# Designing a nanobody against Aquaporin Z

A tyrosine at the very end of the target chain marks one edge of this binding site. Near it lie helices bearing aromatic side chains and a loop that mixes acidic and hydrophobic residues. The target is bacterial Aquaporin Z, possibly just one domain of it, and the binder is a 121-residue nanobody. All structures and binding outcomes here are computed, not measured.

Target: MTMYQDLLRKIAEEKPNYNQEEIQWLFDHLGNPSPEIRNVLLNQGLHYLSKEKDTTGFSSQYGWVHAFAHGADLLTEVVCHPDFPKNRVHEVFDILGQLFKRMSIRFTDDEDWRLARVIYEPILQGKLEQEQVASWIKTVDFPIEEREDFYKFSNFRSCLVEVYVQLDQRNSLQDDLKEAIQSFQY

Starting nanobody: QVQLVESGGGLVQAGGSLRLSCTASGYTIEFHQMAWYRQAPGKERELVAAITLRGSARYADSVKGRFTISRDNTKNTVSLQMDSLKPEDTAVYYCNAVYVDLELDELYDFWGQGTQVTVSS

The two are predicted to dock like this:
């Protein structure tokens, strides 16, 4: 009763904030049998990272990196879910793009590897087309006005390199995505 | 080693146009960003326009709609088309190129020696 109903109430809030127990509960219940509730949970999972004010995942109780890592893992599970509507793939790209554009610090705790999984795991499961990812990469750009803007490039490039390695090691990397990643150079 | 060489400056009447050009010479490097800065006497150097390797351009508010930055990556050349020039555009214009070294996690700036633009009333 309590966790589920608390999350339903939070879904209606303008700026919901989820703790680690709530994130774990969403993981455990993405397959809820009610279509309405399942769609609401998938939507919340899809947008968790876009609603996080501090993508560094700062939490004095649960450690700095855990909330961010859980958000990336949750988004991966959402995109890989059998009921994920394929016409919402562009929302995943928007969330990822905005995340990289607002990061003012260099990733130091494998955030780039965790975000790479959001891309390569759905590709491996047939949920995401490599041509779509390649097209998205070609639209991403990070102008440098301040030194901190460099970290946006560094973080994104590290993520793309991990996608490349993970797919290439499995002989799954297609030419369009390979070329798009290789062409993303400083 | 890397040298940025500006050209196209000069004297022009208000309302006129100039086209500045900057070419990187020496060892070939793909620059993430190339830019034009300017410095008028007694003032600090300010950004005029910048363009990334992928073509995203941005401008200082004072030049938006009048200046256009463009880039030819095959020639390592950046250009600034300056239309509707005003006396307050008078300055030394400097070419800037930004290189990012991922191994050292460093950003390096390279600068030209500048070209004078003078706009008379």
């Amino acid at each position: 009763m309590t966790m589920y109903q608390d999350l339903l109430r939070k879904i209606a809030e303008e700026k919901p904030n989820y703790n680690q127990e709530e994130i774990q509960w969403l993981f455990d219940h993405l397959g809820n049998p009610s279509p309405e509730i399942r769609n609401v949970l998938l939507n919340q999972g899809l947008h968790y990272l876009s609603k996080e004010k501090d993508t560094t995942g700062f939490s004095s109780q649960y450690g700095w990196v855990h909330a961010f890592a859980h958000g990336a893992d949750l988004l991966t599970e959402v995109v890989c879910h059998p009921d994920f509507p394929k016409n919402r793939v562009h929302e995943v790209f928007d969330i990822l793009g905005q995340l990289f554009k607002r990061m003012s610090i260099r990733f130091t705790d494998d955030e780039d590897w965790r975000l790479a999984r959001v891309i390569y795991e759905p590709i491996l499961q047939g949920k995401l087309e490599q041509e779509q990812v390649a097209s998205w990469i070609k639209t991403v750009d990070f102008p440098i006005e301040e030194r901190e803007d460099f970290y946006k490039f560094s973080n994104f490039r590290s993520c793309l390199v991990e996608v490349y390695v993970q797919l290439d090691q499995r002989n799954s990397l297609q030419d369009d995505l390979k070329e798009a990643i290789q062409s993303f150079q400083y | 080693q890397v040298q940025l060489v500006e050209s196209g400056g000069g004297l022009v009447q208000a309302g006129g146009s100039l086209r500045l050009s900057c070419t990187a010479s020496g060892y070939t490097i793909e620059f993430h960003q190339m830019a034009w800065y300017r410095q008028a006497p007694g003032k600090e150097r300010e950004l005029v326009a910048a363009i990334t390797l992928r073509g995203s351009a941005r401008y200082a508010d004072s030049v938006k709609g009048r200046f256009t930055i463009s880039r030819d990556n095959t020639k390592n050349t950046v250009s600034l088309q300056m239309d509707s020039l005003k006396p307050e555009d008078t300055a030394v214009y400097y070419c800037n190129a930004v290189y990012v070294d991922l191994e050292l996690d460093e950003l390096y700036d390279f600068w030209g020696q500048g070209t004078q633009v003078t706009v008379s009333s």

Residues are numbered sequentially along each chain, not by an antibody scheme. Every mutation is in the nanobody, mainly its binding loops, CDR1 to CDR3. Each candidate is built on the running best and compared with it.

1. What do R54K, L104I and L107P do to the starting design? Prediction: they weaken binding. In CDR2, Arg54 hydrogen-bonds to the target's Ile137 backbone and rests against Asp141 and Phe184. In CDR3, Leu107 covers the target's Ile144 and Phe150, while Leu104 has no stable partner. The candidate cannot be docked reliably, so its contacts are unknown. Lysine's smaller charged tip or proline's rigidity could be responsible.

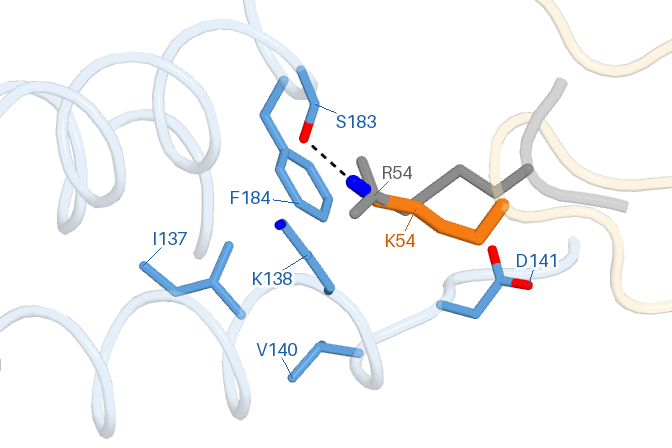
R54K near the target's Ile137, Asp141 and Phe184, with the old side chain gray, the new one orange and target residues blue. The close-ups each come from a single predicted structure, whose polar contacts are dashed; the discussion ignores those that don't recur across predictions.

2. How does the starting design respond to H32Y, S56G and V100I? Prediction: binding strengthens. In CDR1, Tyr32 keeps histidine's hydrogen bond to the target's Phe142 backbone, adds one to Asp141, and lies against Phe142, Ile144 and Phe153. A larger ring with a polar tip plausibly suits this mixed surface. Gly56 gives up serine's bond to Asp141, and Ile100 meets the target's Phe150 as valine did. The credit cannot be divided, and all three mutations enter the running best.

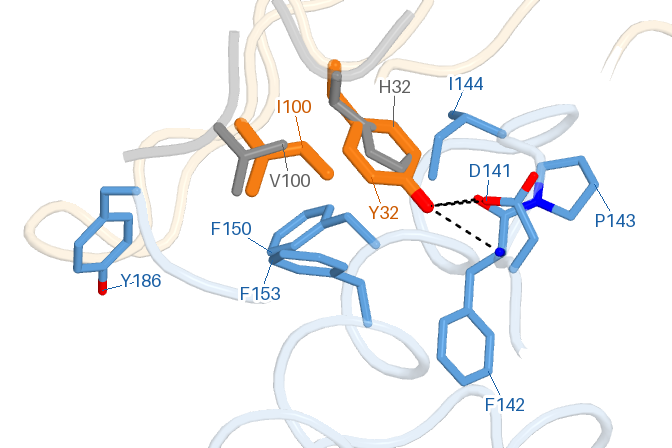
H32Y and V100I with the target's Asp141, Phe142, Ile144, Phe150 and Phe153.

3. What happens with F31I and R54K? Prediction: binding weakens sharply. Phe31 in CDR1 has no lasting contact, but Arg54 now bonds to the target's Ser183 and the backbone of Ile137 and Val140. No dependable complex emerges. Lysine probably cannot span these acceptors as arginine's broad guanidinium group does, though F31I may also matter.

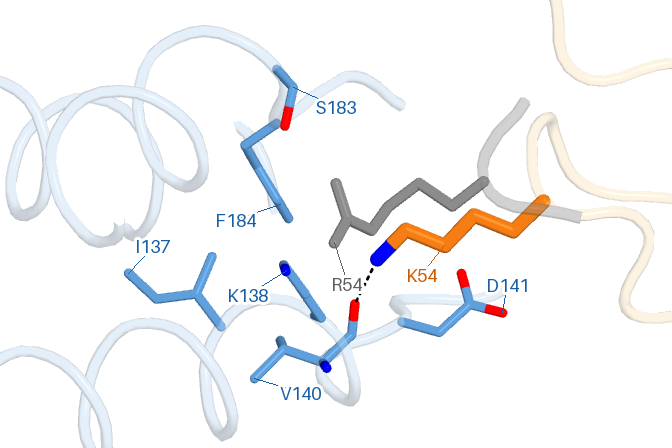
R54K beside the target's Ile137, Val140, Asp141 and Ser183.

4. Where do E30G and L53Y take the design? Prediction: they strengthen binding substantially. Leu53 in CDR2 has no steady partner in the running best, whereas Tyr53 lies against the target's Phe153, Gln185 and Tyr186. The nanobody's Ile100 also gains a backbone hydrogen bond to Tyr186, although Leu102 loses touch with that residue. Position 30 only grazes Tyr186 either way. The new aromatic packing is the likelier explanation, but removing a glutamate near the chain's negatively charged end could help too. Both mutations are carried forward.

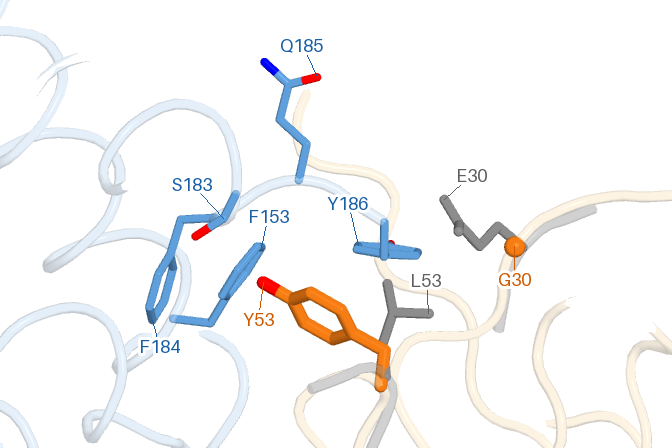
L53Y and E30G near the target's Phe153, Gln185 and Tyr186.

5. What is the effect of T52R with E106Y? Prediction: a large loss of binding strength. Thr52 in CDR2 hydrogen-bonds to the target's Asp141. Arg52 forms a salt bridge there and reaches the backbone of Val140 and Phe184. However, Tyr106 in CDR3 forfeits glutamate's salt bridge to the target's Arg147, and the nanobody's Tyr53 slips off Phe153 and Gln185. These losses appear to outweigh the new bonds.

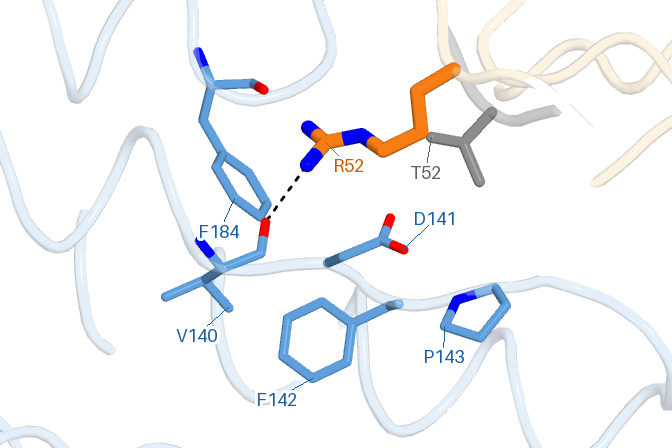
T52R with the target's Val140, Asp141 and Phe184.

6. How do G30E and Y53N compare with the running best? Prediction: binding is much weaker. Asn53 merely brushes the target's Tyr186, leaving tyrosine's packing unreplaced, and the restored Glu30 finds no partner. The nanobody's Tyr32 also loses its hold on Phe142 and Ile144. This fits a need for a ring at 53, but the two positions have again changed together.

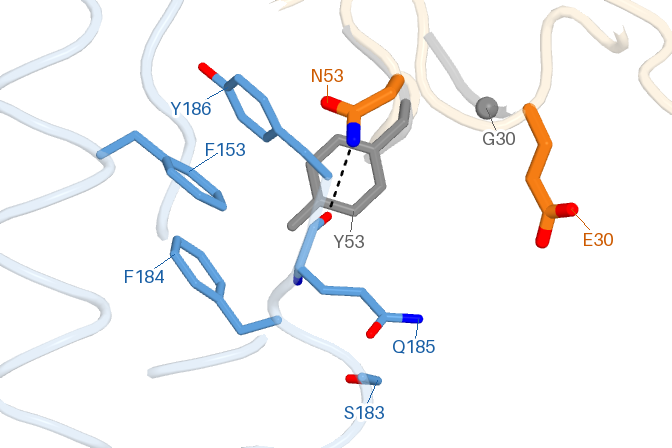
Y53N and G30E near the target's Phe153, Gln185 and Tyr186.

7. What comes of R54S and L102D? Prediction: the pair greatly weakens binding. In the running best, Arg54 bonds to the target backbone at Ile137, Lys138, Val140 and Ser183, while the short Ser54 reaches only Asp141. In CDR3, Asp102 trades leucine's packing on the target's Phe153, Ser154 and Arg157 for a hydrogen bond to Ser154 and a salt bridge to Arg157. If that trade helps, it seems too small to replace the arginine's network.

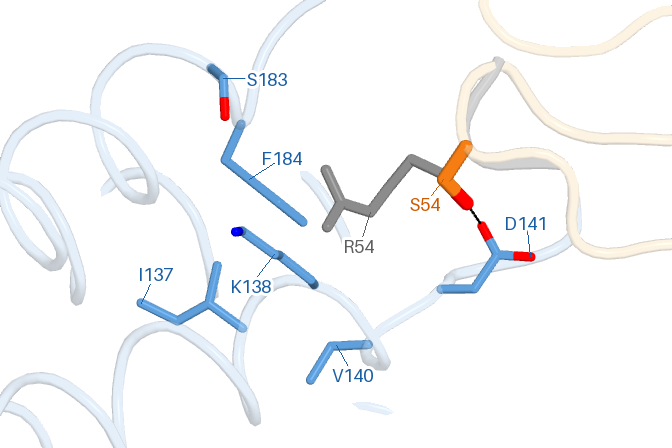
R54S with the target's Ile137, Lys138, Val140, Asp141 and Ser183.

8. How does CDR3 respond to D105A, E106R and L107I? Prediction: binding drops steeply. The nanobody's Asp105 and Glu106 pair with the target's Arg106 and Arg147, respectively, and both salt bridges disappear. Ala105 touches Phe150, while the new arginine has no stable partner and may be repelled by this basic patch. Ile107 still contacts Arg147 and Phe150 but lacks Leu107's backbone hydrogen bond to Arg147.

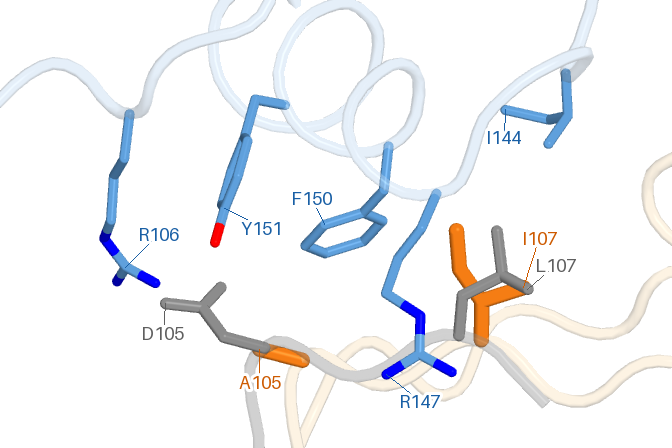
L107I and D105A near the target's Arg106, Arg147 and Phe150.

9. What about Y53W, R58W and L107S? Prediction: these mutations weaken binding considerably. Trp53 keeps the target's Tyr186 but not Phe153 or Gln185, so a bigger ring need not pack better. In CDR2, Trp58 still touches Pro143 but loses arginine's bond to the Ile144 backbone and its salt bridge to Glu145. Ser107 retains the backbone bond to Arg147 and contact with Phe150, but no longer packs against Arg147.

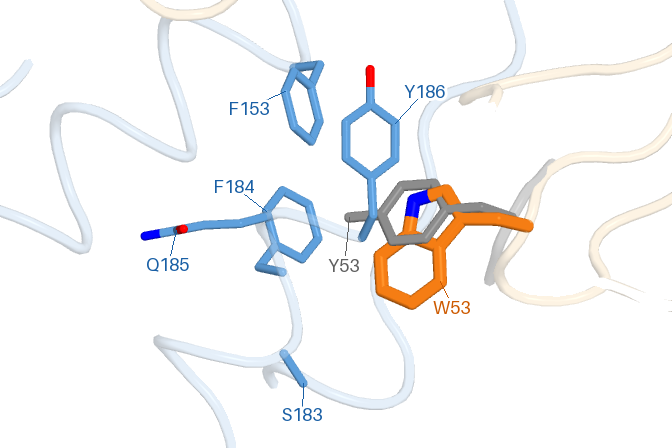
Y53W beside the target's Phe153, Gln185 and Tyr186.

10. What follows from F31I, R58N and D105F? Prediction: far weaker binding. Phe105 lies against the target's Arg106, Phe150 and Tyr151, at the price of aspartate's salt bridge to Arg106. Asn58 only skims Pro143 and Glu145, and position 31 stays at the fringe of Tyr186. The added hydrophobic contact apparently fails to repay the lost polar ones.

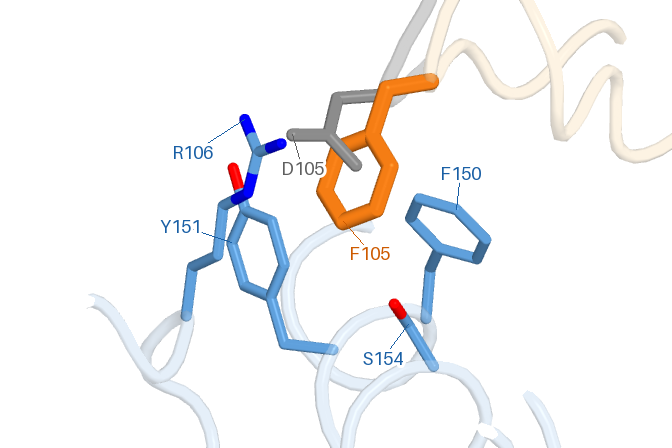
D105F with the target's Arg106, Phe150 and Tyr151.

11. How do Y32F, R54E and L102F fare? Prediction: binding is severely weakened. No trustworthy binding arrangement is found, leaving only chemical inference. Phe32 lacks the hydroxyl for bonding to the target's Phe142 backbone. Glu54 would bring negative charge to backbone carbonyls and Asp141, where arginine donates hydrogen bonds and offers positive charge. Phe102 adds bulk where leucine meets Phe153 and Arg157.

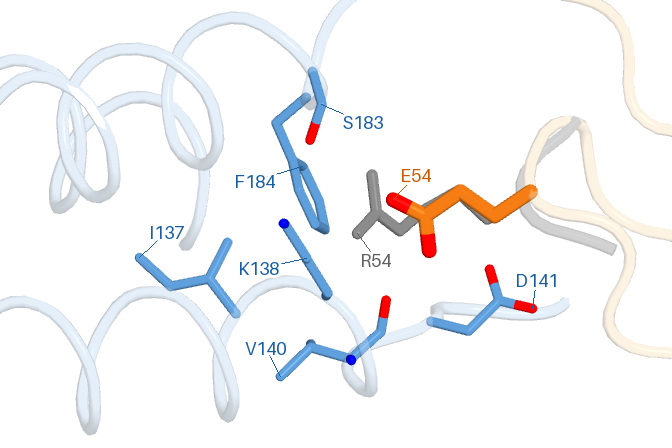
R54E, overlaid on the earlier design's pose, near the target's Ile137, Val140, Asp141 and Ser183.

12. What do R58T, Y99Q and E106D change? Prediction: binding stays about the same. Thr58 keeps contact with the target's Pro143 but drops the bonds to Ile144 and Glu145. In CDR3, Gln99 largely lets go of the target's Tyr186, while Asp106 preserves the salt bridge to Arg147. Arg58 and Tyr99 therefore look replaceable, although new packing by the nanobody's Thr52 on Pro143 and Ile100 on Ile144 may compensate. The running best is retained.

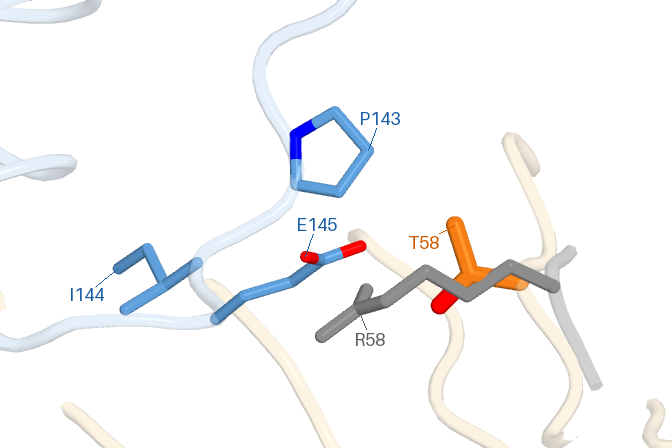
R58T beside the target's Pro143, Ile144 and Glu145.

13. What results from Y32V and E106Y? Prediction: a major weakening of binding. Val32 still touches the target's Phe153 and Tyr186, but loses Ile144 and both the packing and the hydrogen bond at Phe142. Tyr106 again cannot pair with Arg147, and the nanobody's Tyr53 leaves Phe153 and Gln185. Either mutation could account for the decline.

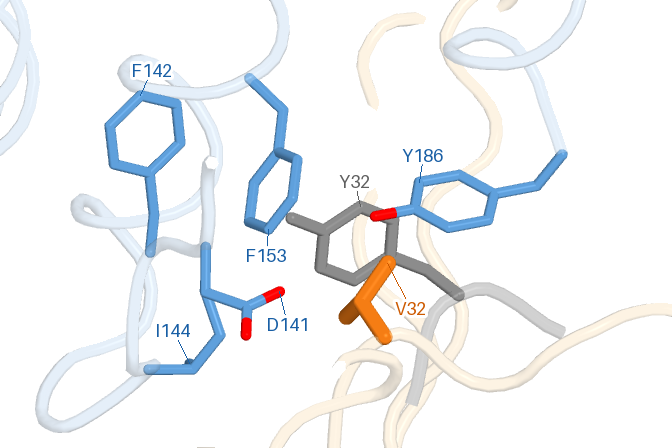
Y32V with the target's Phe142, Ile144, Phe153 and Tyr186.

14. And if Y32V is paired with R54Y? Prediction: binding falls well below the running best. The candidate has no reliable placement, so contacts cannot explain the result. Valine lacks Tyr32's reach toward the target's Phe142, and a tyrosine at 54 is unlikely to reproduce arginine's spread of backbone hydrogen bonds.

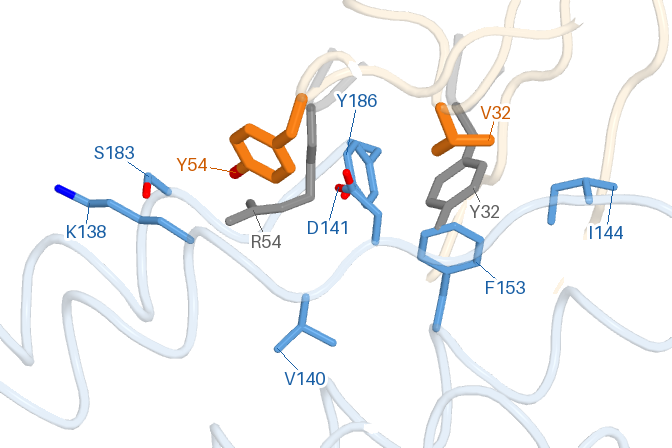
R54Y and Y32V near the target's Val140, Asp141, Ile144, Phe153 and Ser183.

15. How does CDR1 respond to Y32L and Q33F? Prediction: binding weakens dramatically. Tyr32 and Gln33 hydrogen-bond to the target backbone at Phe142 and Ile144, respectively, and both pack against Ile144. Neither replacement side chain can make such a bond. That is a plausible cause, though the complex is too uncertain to show it.

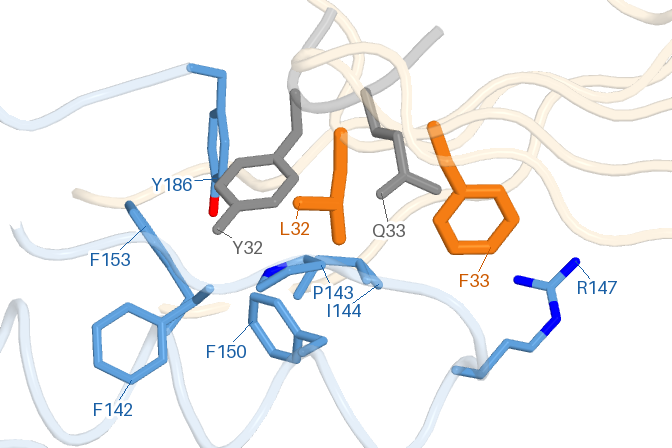
Y32L and Q33F near the target's Phe142, Ile144 and Phe153.

The best design overall is candidate 4, carrying E30G, H32Y, L53Y, S56G and V100I. It is predicted to bind much more strongly than the start, with moderate confidence in its modelled interface.

Final nanobody: QVQLVESGGGLVQAGGSLRLSCTASGYTIGFYQMAWYRQAPGKERELVAAITYRGGARYADSVKGRFTISRDNTKNTVSLQMDSLKPEDTAVYYCNAVYIDLELDELYDFWGQGTQVTVSS

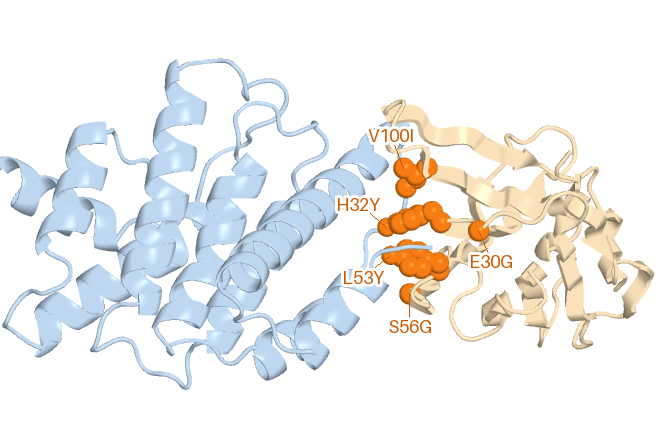
The final complex, with the target pale blue, the nanobody pale orange and side chains that differ from the start as orange spheres.

What does this target want? Since mutations always came in groups, each preference is an inference. The predictions favor side chains that both pack and hydrogen-bond along the target's loop: Tyr32 at Phe142, Gln33 at Ile144 and Thr52 at Asp141. They favor arginine at 54, among the backbone carbonyls of Ile137, Lys138, Val140 and Ser183, and tyrosine at 53, against Phe153, Gln185 and Tyr186.

In CDR3, they favor aliphatic residues at 100, 102 and 107 over the target's Phe150 and Phe153. They also favor acids at 105 and 106, facing the target's Arg106 and Arg147, with either glutamate or aspartate serving at 106. Positions 58 and 99 appear more forgiving. The changes to avoid, on these predictions, are replacing Arg54 (even with lysine), making position 32 purely hydrophobic, swapping Tyr53 for a much smaller or larger residue, and removing the negative charges at 105 and 106.